The target is a transposase IS200-like domain-containing protein from Bacillaceae. Its binding site is a largely helical surface, with hydrophobic and polar patches bordered by many basic side chains.

Target sequence: MARKHRNWIPGATYHITARGNRKDTLFYENKDYETYLELLTDIKEREQFHLHAYCLMPNHIHLLLEPIKTTPTKIIKFIHTNYAITFNRKYDLSGHVFQGRFHAKHVLDDEYFLKASQYIHLNPLEANIVKSPEAYKWSSYPAYLGQTQIPFLTVEKTLSYFKDQAELIKYTVEKQDPKKVLSKRGTVPTLTL

The starting design, an 89-residue minibinder: DEDELSDEEIYELRREFVRKVLERSGLFSEEELDEIMDSGEAFKSMQAFFQVFEDKVFDDETLSSWRDAFFEAMQEMDNDDFFEAFGDD

This is the structural model for those sequences.
């Protein structure tokens, strides 16, 4: 339809999604996921941003992205352009790897930030790809459990909402309401006028 | 607000971006670069730009140079111009 200029708010966090074009497929094998993660590593060395969570599903991706001195457009174009070149060359294909432009939803508050984090980490379980979220190695969740280190991942903001790792696990696995997590940080009820 | 770049202005932004990436990548002869720049097809969209590279062999030795060239060209555009030129692709 009409071109829509996206006015990115400096310092804001966005829930980014993009999906595959060819029967929705983005990743056929482990090396394809590794290529995408290498591009995240590469752009992290070049641009200032925080990536709070991610999940690379076989047919789409999720990022919880907070650019600092750059835009989602520049970050995503770098990753997706270079991924598409590598993917198409590997499989002797041509044309678009990603369907249309990426979607970005502004994360306006702590409640939505927590909900997006939970959603991203539970996606493989809810798609029936794994029987537990920690079993999916192409997401940020194993790093939050201390099972691996992910150099481009920023864990500090997410962890700051929880007393310890056990609370984060319970929040995620039990699919808790983010309001319950936020109310624990303020145990005294707030009076509404 | 839409700063409405004309189709000609968008074309020129894409043209300059493509030229910079192709020159700095080292993957194209001067003759190939001249043909690509003269045809105008690579400037119509990011997909059309990808087709320039689909016949090239990227070995590991040149992949870093390609990524450097792409990033440098991207950084030389301000964010609004880059969005206007490539935000739909």
């Amino acid at each position: 339809m009409a071109r829509k200029h996206r006015n990115w708010i400096p310092g804001a966090t966005y829930h980014i999604t993009a999906r595959g074009n060819r029967k929705d497929t983005l990743f056929y094998e482990n090396k394809d996921y590794e290529t995408y993660l290498e591009l995240l590593t590469d752009i992290k060395e070049r641009e200032q941003f925080h990536l709070h969570a991610y999940c690379l599903m076989p047919n789409h991706i999720h990022l919880l992205l907070e650019p600092i001195k750059t835009t989602p457009t520049k970050i995503i174009k770098f990753i997706h352009t270079n991924y598409a070149i590598t993917f198409n060359r590997k499989y002797d294909l041509s044309g678009h790897v990603f369907q249309g432009r990426f979607h970005a939803k502004h994360v306006l508050d702590d409640e939505y930030f927590l909900k997006a984090s939970q959603y991203i980490h539970l996606n493989p379980l809810e798609a029936n790809i794994v029987k537990s979220p920690e079993a999916y190695k192409w997401s940020s969740y194993p790093a939050y459990l201390g099972q691996t280190q992910i150099p481009f991942l920023t864990v500090e903001k997410t962890l700051s909402y929880f007393k310890d790792q056990a609370e984060l696990i319970k929040y995620t696995v039990e699919k808790q309401d983010p309001k319950k997590v936020l109310s624990k940080r303020g145990t005294v009820p707030t009076l509404t006028l | 607000d839409e700063d409405e770049l004309s189709d000609e202005e968008i074309y020129e932004l894409r043209r300059e971006f493509v030229r910079k990436v192709l020159e700095r990548s080292g993957l194209f002869s001067e003759e190939e670069l001249d043909e690509i720049m003269d045809s105008g097809e690579a400037f119509k969209s990011m997909q059309a730009f990808f087709q320039v590279f689909e016949d090239k062999v990227f070995d590991d030795e040149t992949l870093s140079s390609w990524r450097d060239a792409f990033f440098e060209a991207m950084q030389e555009m301000d964010n609004d111009d880059f969005f206007e030129a490539f935000g739909d692709d």

Every structure and binding effect here is computed, and none is measured. Each mutant is made from the baseline, the best design so far, and compared with it.

## Mutant 1: Positions 47 and 82

What's the binding verdict on Q47F/F82W? Unfavorable: predicted binding is far weaker. In the baseline, binder Gln47 hydrogen-bonds to target His96, and binder Phe82 rests against target Thr73, Lys74 and Lys77. The mutant cannot be placed reliably. Either larger side chain may crowd its site, and neither is kept.

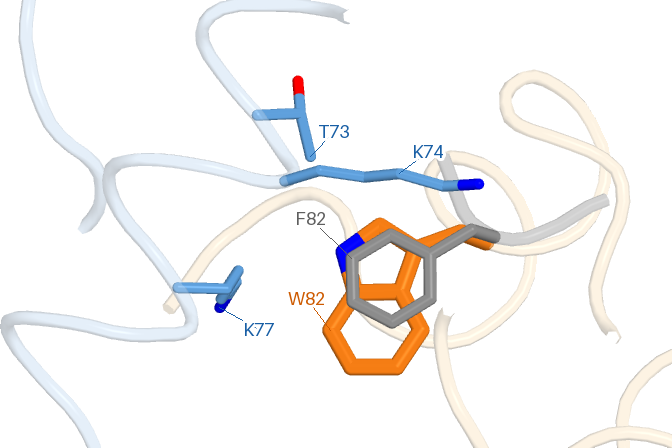
F82W overlaid on the earlier pose, with the old side chain gray, the new one orange, and target Thr73, Lys74 and Lys77 blue. Each close-up shows one of several predicted models, with close polar atoms joined by dashes; some don't hold up in repeat predictions, and the text doesn't count them.

## Mutant 2: Position 50

How does F50E affect binding? It boosts predicted binding and becomes the baseline. On binder helix 3, Phe50 touches target Thr81 and Ala84, whereas glutamate touches only Thr81. Binder Phe53 also gains contact with target Ile85. An acid may suit this basic target better than a ring, although Glu50 forms no salt bridge.

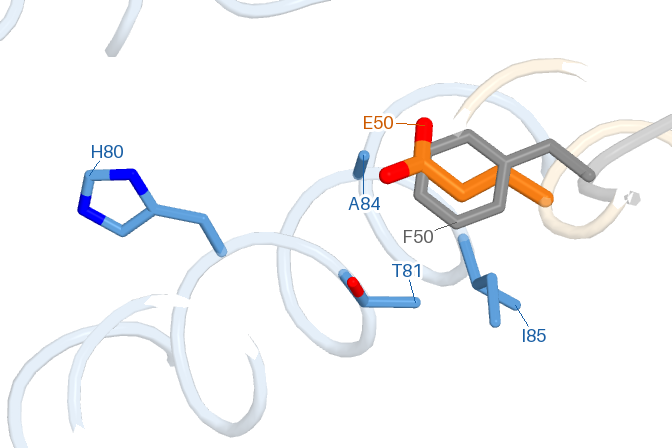
F50E beside target His80, Thr81, Ala84 and Ile85.

## Mutant 3: Positions 50 and 75

Is E50R/Q75L a gain or a loss? Seemingly a large loss in predicted binding, so the baseline stays. Binder Glu50 lies against target Thr81, while binder Gln75 only grazes target Glu47 and Lys74. The mutant has no dependable pose. Charge reversal at position 50 is a plausible cause, but the leucine could contribute.

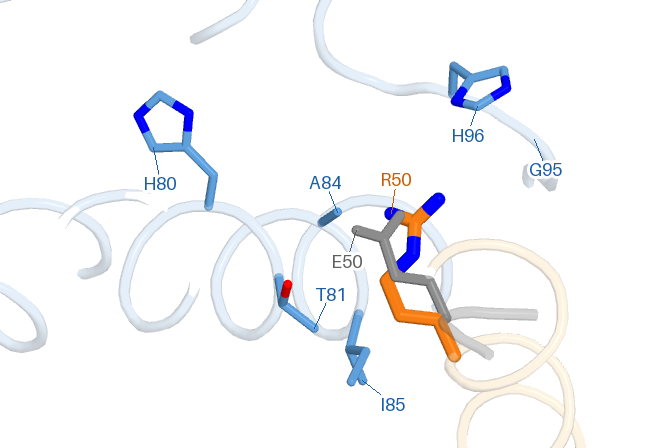
E50R near target Thr81, Ala84, Ile85 and His96.

## Mutant 4: Positions 67 and 79

What's the verdict on R67A/N79E? Unfavorable: weaker predicted binding, and both changes are dropped. Arg67, on binder helix 4, touches target Leu39 and Phe78, but alanine reaches only Phe78. At binder position 79, the hydrogen bond moves from target Lys74 to Thr71. Lys74 also loses its bonds to the binder backbone. Either change could be responsible.

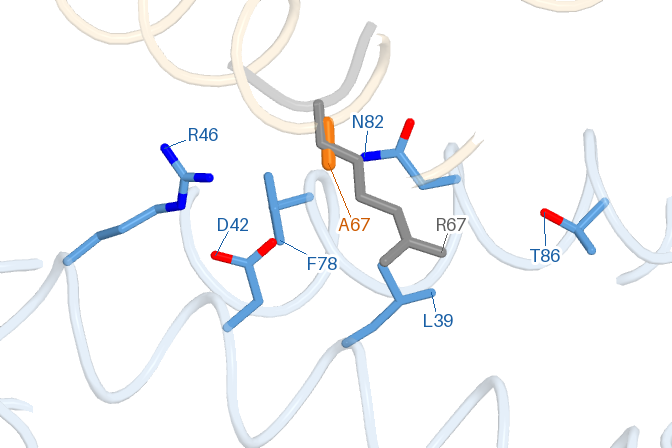
R67A near target Leu39, Asp42 and Phe78.

## Mutant 5: Position 71

What does F71W do to binding? It leaves predicted binding about as is, so binder Phe71 stays. That ring sits among target Ile43, Arg46, Glu47 and Phe78, and tryptophan retains only Arg46 and Phe78. New backbone hydrogen bonds from the binder to target Arg89 may compensate.

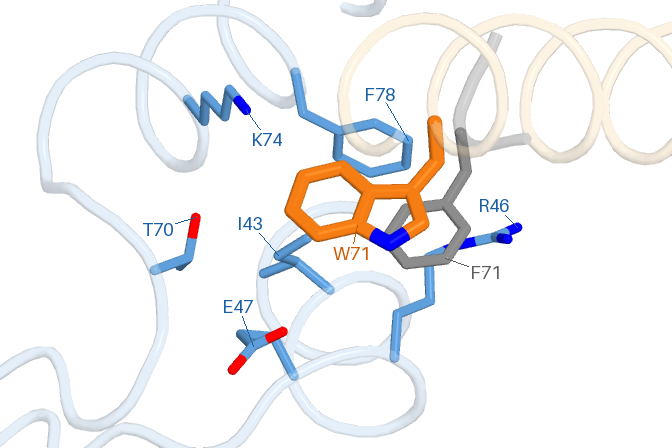
F71W among target Ile43, Arg46, Glu47 and Phe78.

## Mutant 6: Position 50

Would you call E50M a gain or a loss? A predicted loss, so binder Glu50 remains. Methionine keeps the contact with target Thr81 and adds Ala84 and Ile85, so packing does not explain the result. With phenylalanine also trailing glutamate, charge or polarity probably matters more here than hydrophobic contact.

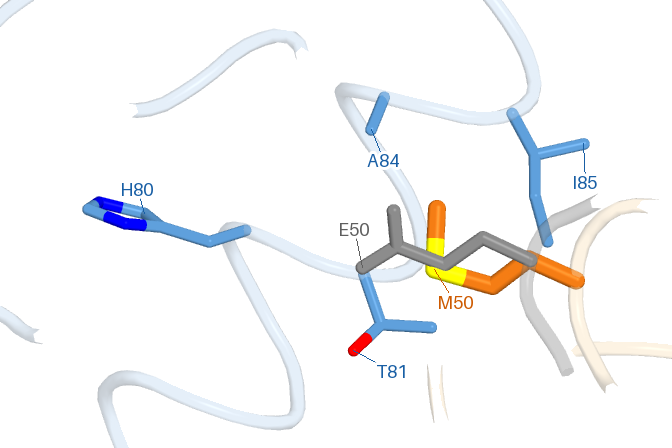
E50M beside target Thr81, Ala84 and Ile85.

## Mutant 7: Position 67

What's the binding verdict on R67D? Unfavorable: far weaker predicted binding, and the baseline holds. Binder Arg67 stretches across target Leu39 and Phe78, while the mutant finds no convincing placement. Aspartate probably lacks the reach for that packing, and nearby target Asp42 may repel it.

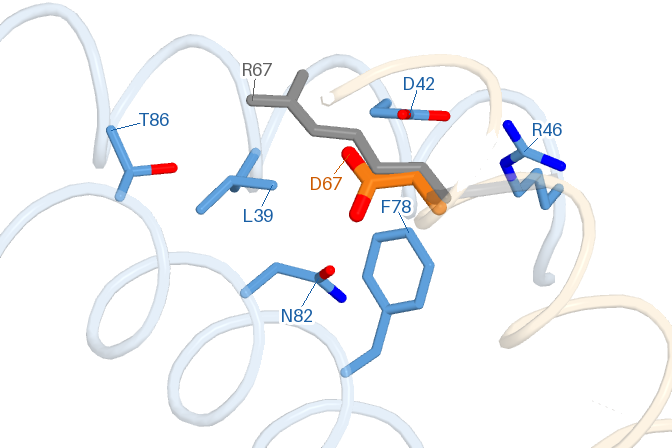
R67D overlaid on the earlier pose, near target Leu39, Asp42 and Phe78.

## Mutant 8: Positions 74 and 83

How does M74D/F83W alter binding? It sharply erodes predicted binding and is set aside. Binder Met74 nestles against target Lys74 and Phe78, and binder Phe83 against target His5 and Thr73. No reliable complex emerges for the mutant. Burying a charge beside Phe78 may be costly, but its effect cannot be separated from the tryptophan's.

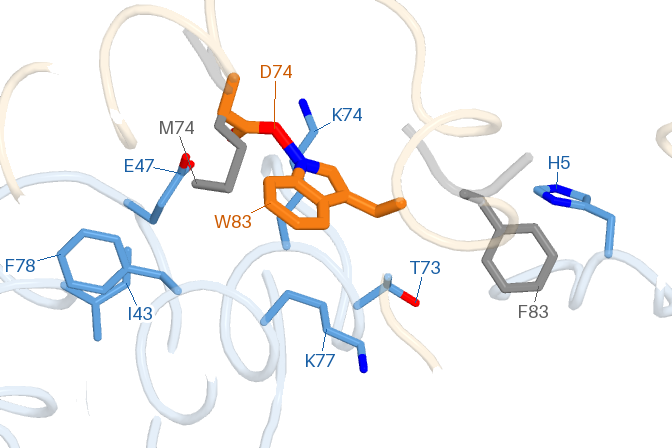
M74D/F83W with target His5, Thr73, Lys74 and Phe78.

## Mutant 9: Position 66

Is W66F a gain or a loss? Seemingly a gain in predicted binding, and it joins F50E in the baseline. Binder Trp66 hydrogen-bonds to target Asn82 and leans on Ile85. Phenylalanine gives up the bond and packs against both. The smaller ring may fit better, and a new hydrogen bond from binder Gln51 to the backbone of target Gly95 may help.

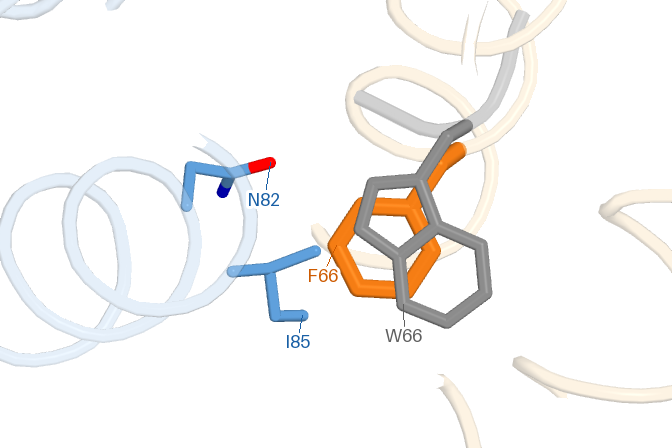
W66F beside target Asn82 and Ile85.

## Mutant 10: Positions 47 and 78

What's the verdict on Q47Y/D78Y? Indifferent: no real difference in predicted binding, so neither is kept. Binder Tyr47 retains target His96 and adds Gly95. Where binder Asp78 only brushes target Lys74, tyrosine hydrogen-bonds to its backbone and to target Thr71. However, the pose shifts and binder Met46, Glu50 and Gln51 lose contacts, perhaps cancelling the gains.

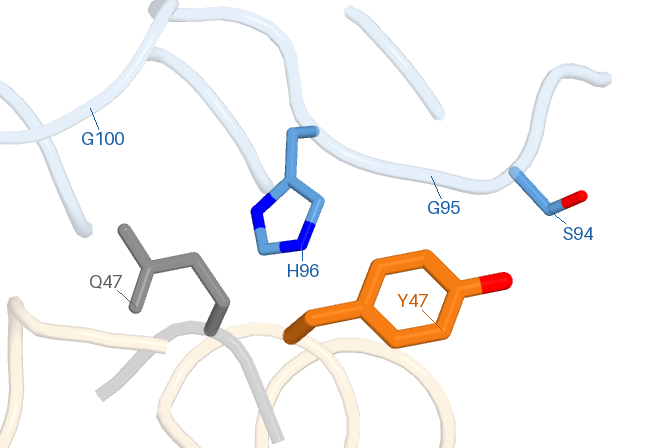
Q47Y near target Ser94, Gly95 and His96.

## Mutant 11: Position 1

What does D1E do to binding? It leaves predicted binding essentially as is, and the baseline stands. Neither acid makes lasting contact with the target from the binder's N-terminus, so the extra length probably has little to act on.

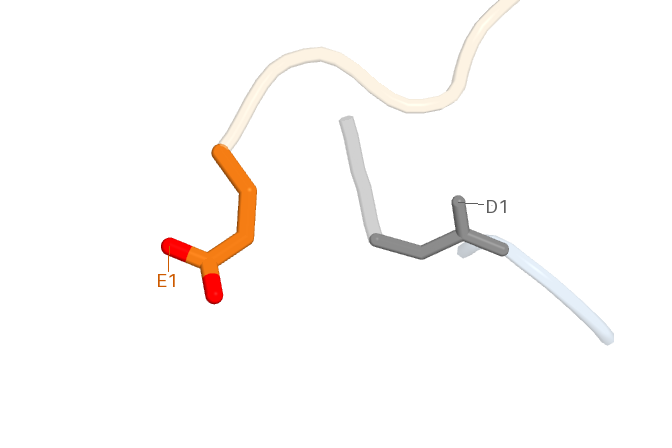
D1E, with the old binder overlaid on the new pose and no target residue close enough to draw.

## Mutant 12: Positions 4 and 67

Would you count E4Y/R67F as a gain or a loss? A large predicted loss, and both are dropped. Binder residue 4 moves from target Lys4 to Arg3. In this baseline, binder Arg67 forms a salt bridge with target Asp42. Phenylalanine keeps target Leu39 and adds Asn82, but loses Phe78 and the bridge. That fits a preference for arginine, though E4Y may share the blame.

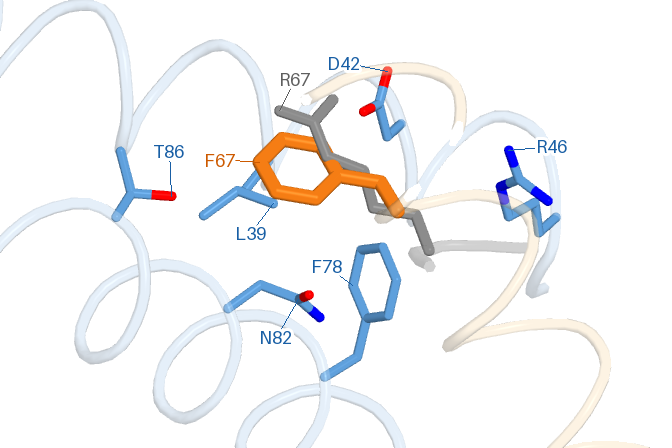
R67F near target Leu39, Asp42, Phe78 and Asn82.

## Mutant 13: Positions 54 and 79

What's the binding verdict on E54W/N79Q? Unfavorable: far weaker predicted binding, so the baseline stays. Binder Glu54 skims target Ser94, whereas tryptophan lies against target Asn88. At binder position 79, glutamine trades a hydrogen bond with target Lys74 for one with the Lys69 backbone. Other contacts come and go, without clearly explaining so large a drop.

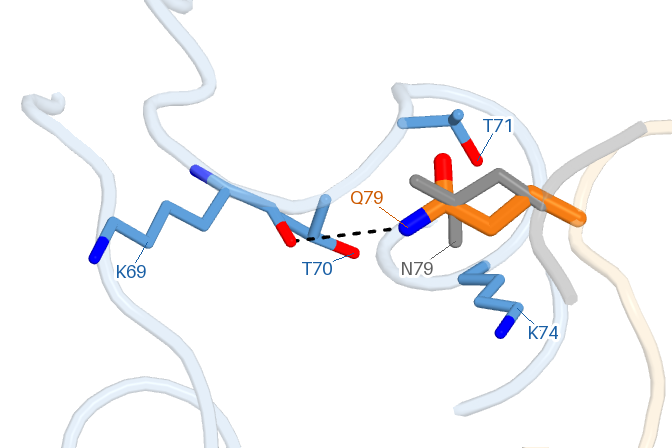
N79Q near target Lys69, Thr71 and Lys74.

## Mutant 14: Positions 83 and 87

How does F83D/G87S affect binding? It boosts predicted binding, and both changes enter the baseline. Phe83, on binder helix 5, touches target Lys4, Asn7, Trp8 and Thr73. Aspartate instead hydrogen-bonds to target Trp8 and Thr73 and touches His5. Binder Ser87 adds a bond to the target's Lys4 backbone that glycine lacks. Polar partners seem to suit this region, though neither change is tested alone.

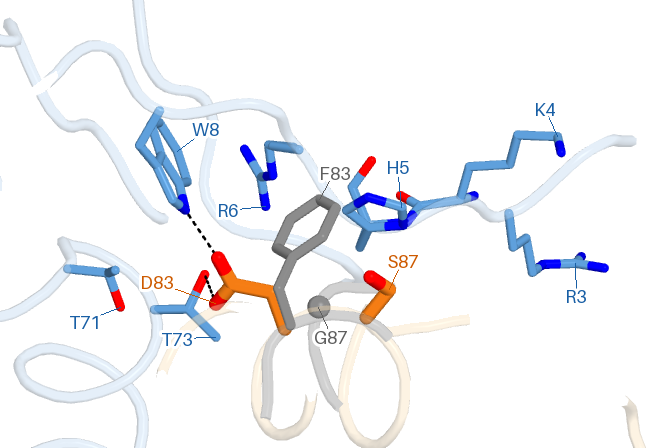
F83D/G87S with target Lys4, His5, Trp8 and Thr73.

## Mutant 15: Position 58

Is F58A a gain or a loss? Seemingly neither: the prediction is a wash, so binder Phe58 stays. This loop residue lies against target Ile85 and Arg89, while alanine hardly reaches Arg89. Binder Glu54 may compensate by touching Ile85 and hydrogen-bonding to target Asn88.

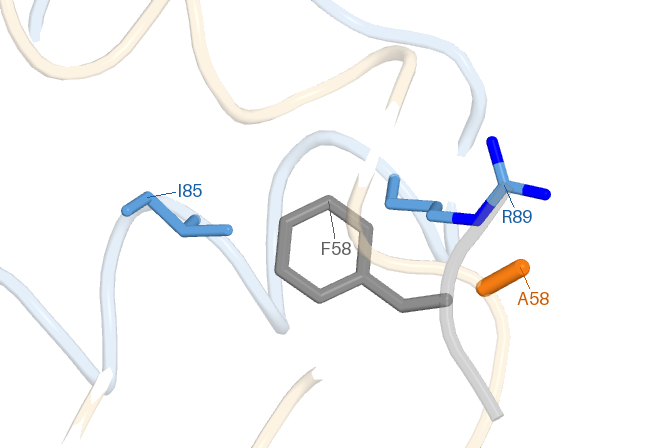
F58A beside target Ile85 and Arg89.

## What the target wants

The best design carries F50E/W66F/F83D/G87S and is predicted to bind far better than the start, with a confidently modelled interface.

Final sequence: DEDELSDEEIYELRREFVRKVLERSGLFSEEELDEIMDSGEAFKSMQAFEQVFEDKVFDDETLSSFRDAFFEAMQEMDNDDFDEAFSDD

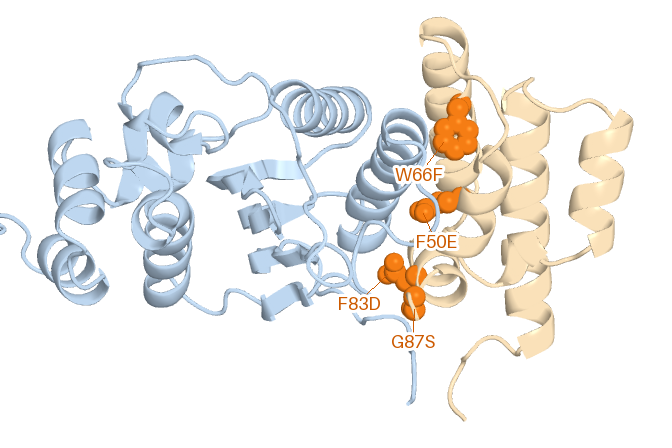
The final complex, with the target pale blue, the binder pale orange and side chains that differ from the start as orange spheres.

The predictions favor a hydrophobic face on binder helix 4. Its Phe70, Phe71 and Met74 gather around target Phe78, while phenylalanine outperforms tryptophan at position 66. Beside them, binder Arg67 offers length and positive charge near target Leu39 and Asp42, and binder Asp68 pairs with target Arg46.

Around this core, the predictions favor polar binder residues: glutamate at 50, and aspartate at 83 together with serine at 87, facing the target's N-terminal loop. Binder Asn79 and Phe82 engage target Lys74, though neither is varied alone. Positions 1 and 58 tolerate the changes tried.

The predictions argue against phenylalanine or methionine at 50 and aspartate at 67. Paired changes also cast doubt on other replacements for Arg67, a positive charge at 50 and an acid at 74. Added bulk looks unpromising, since no mutant that introduces tryptophan or tyrosine improves predicted binding.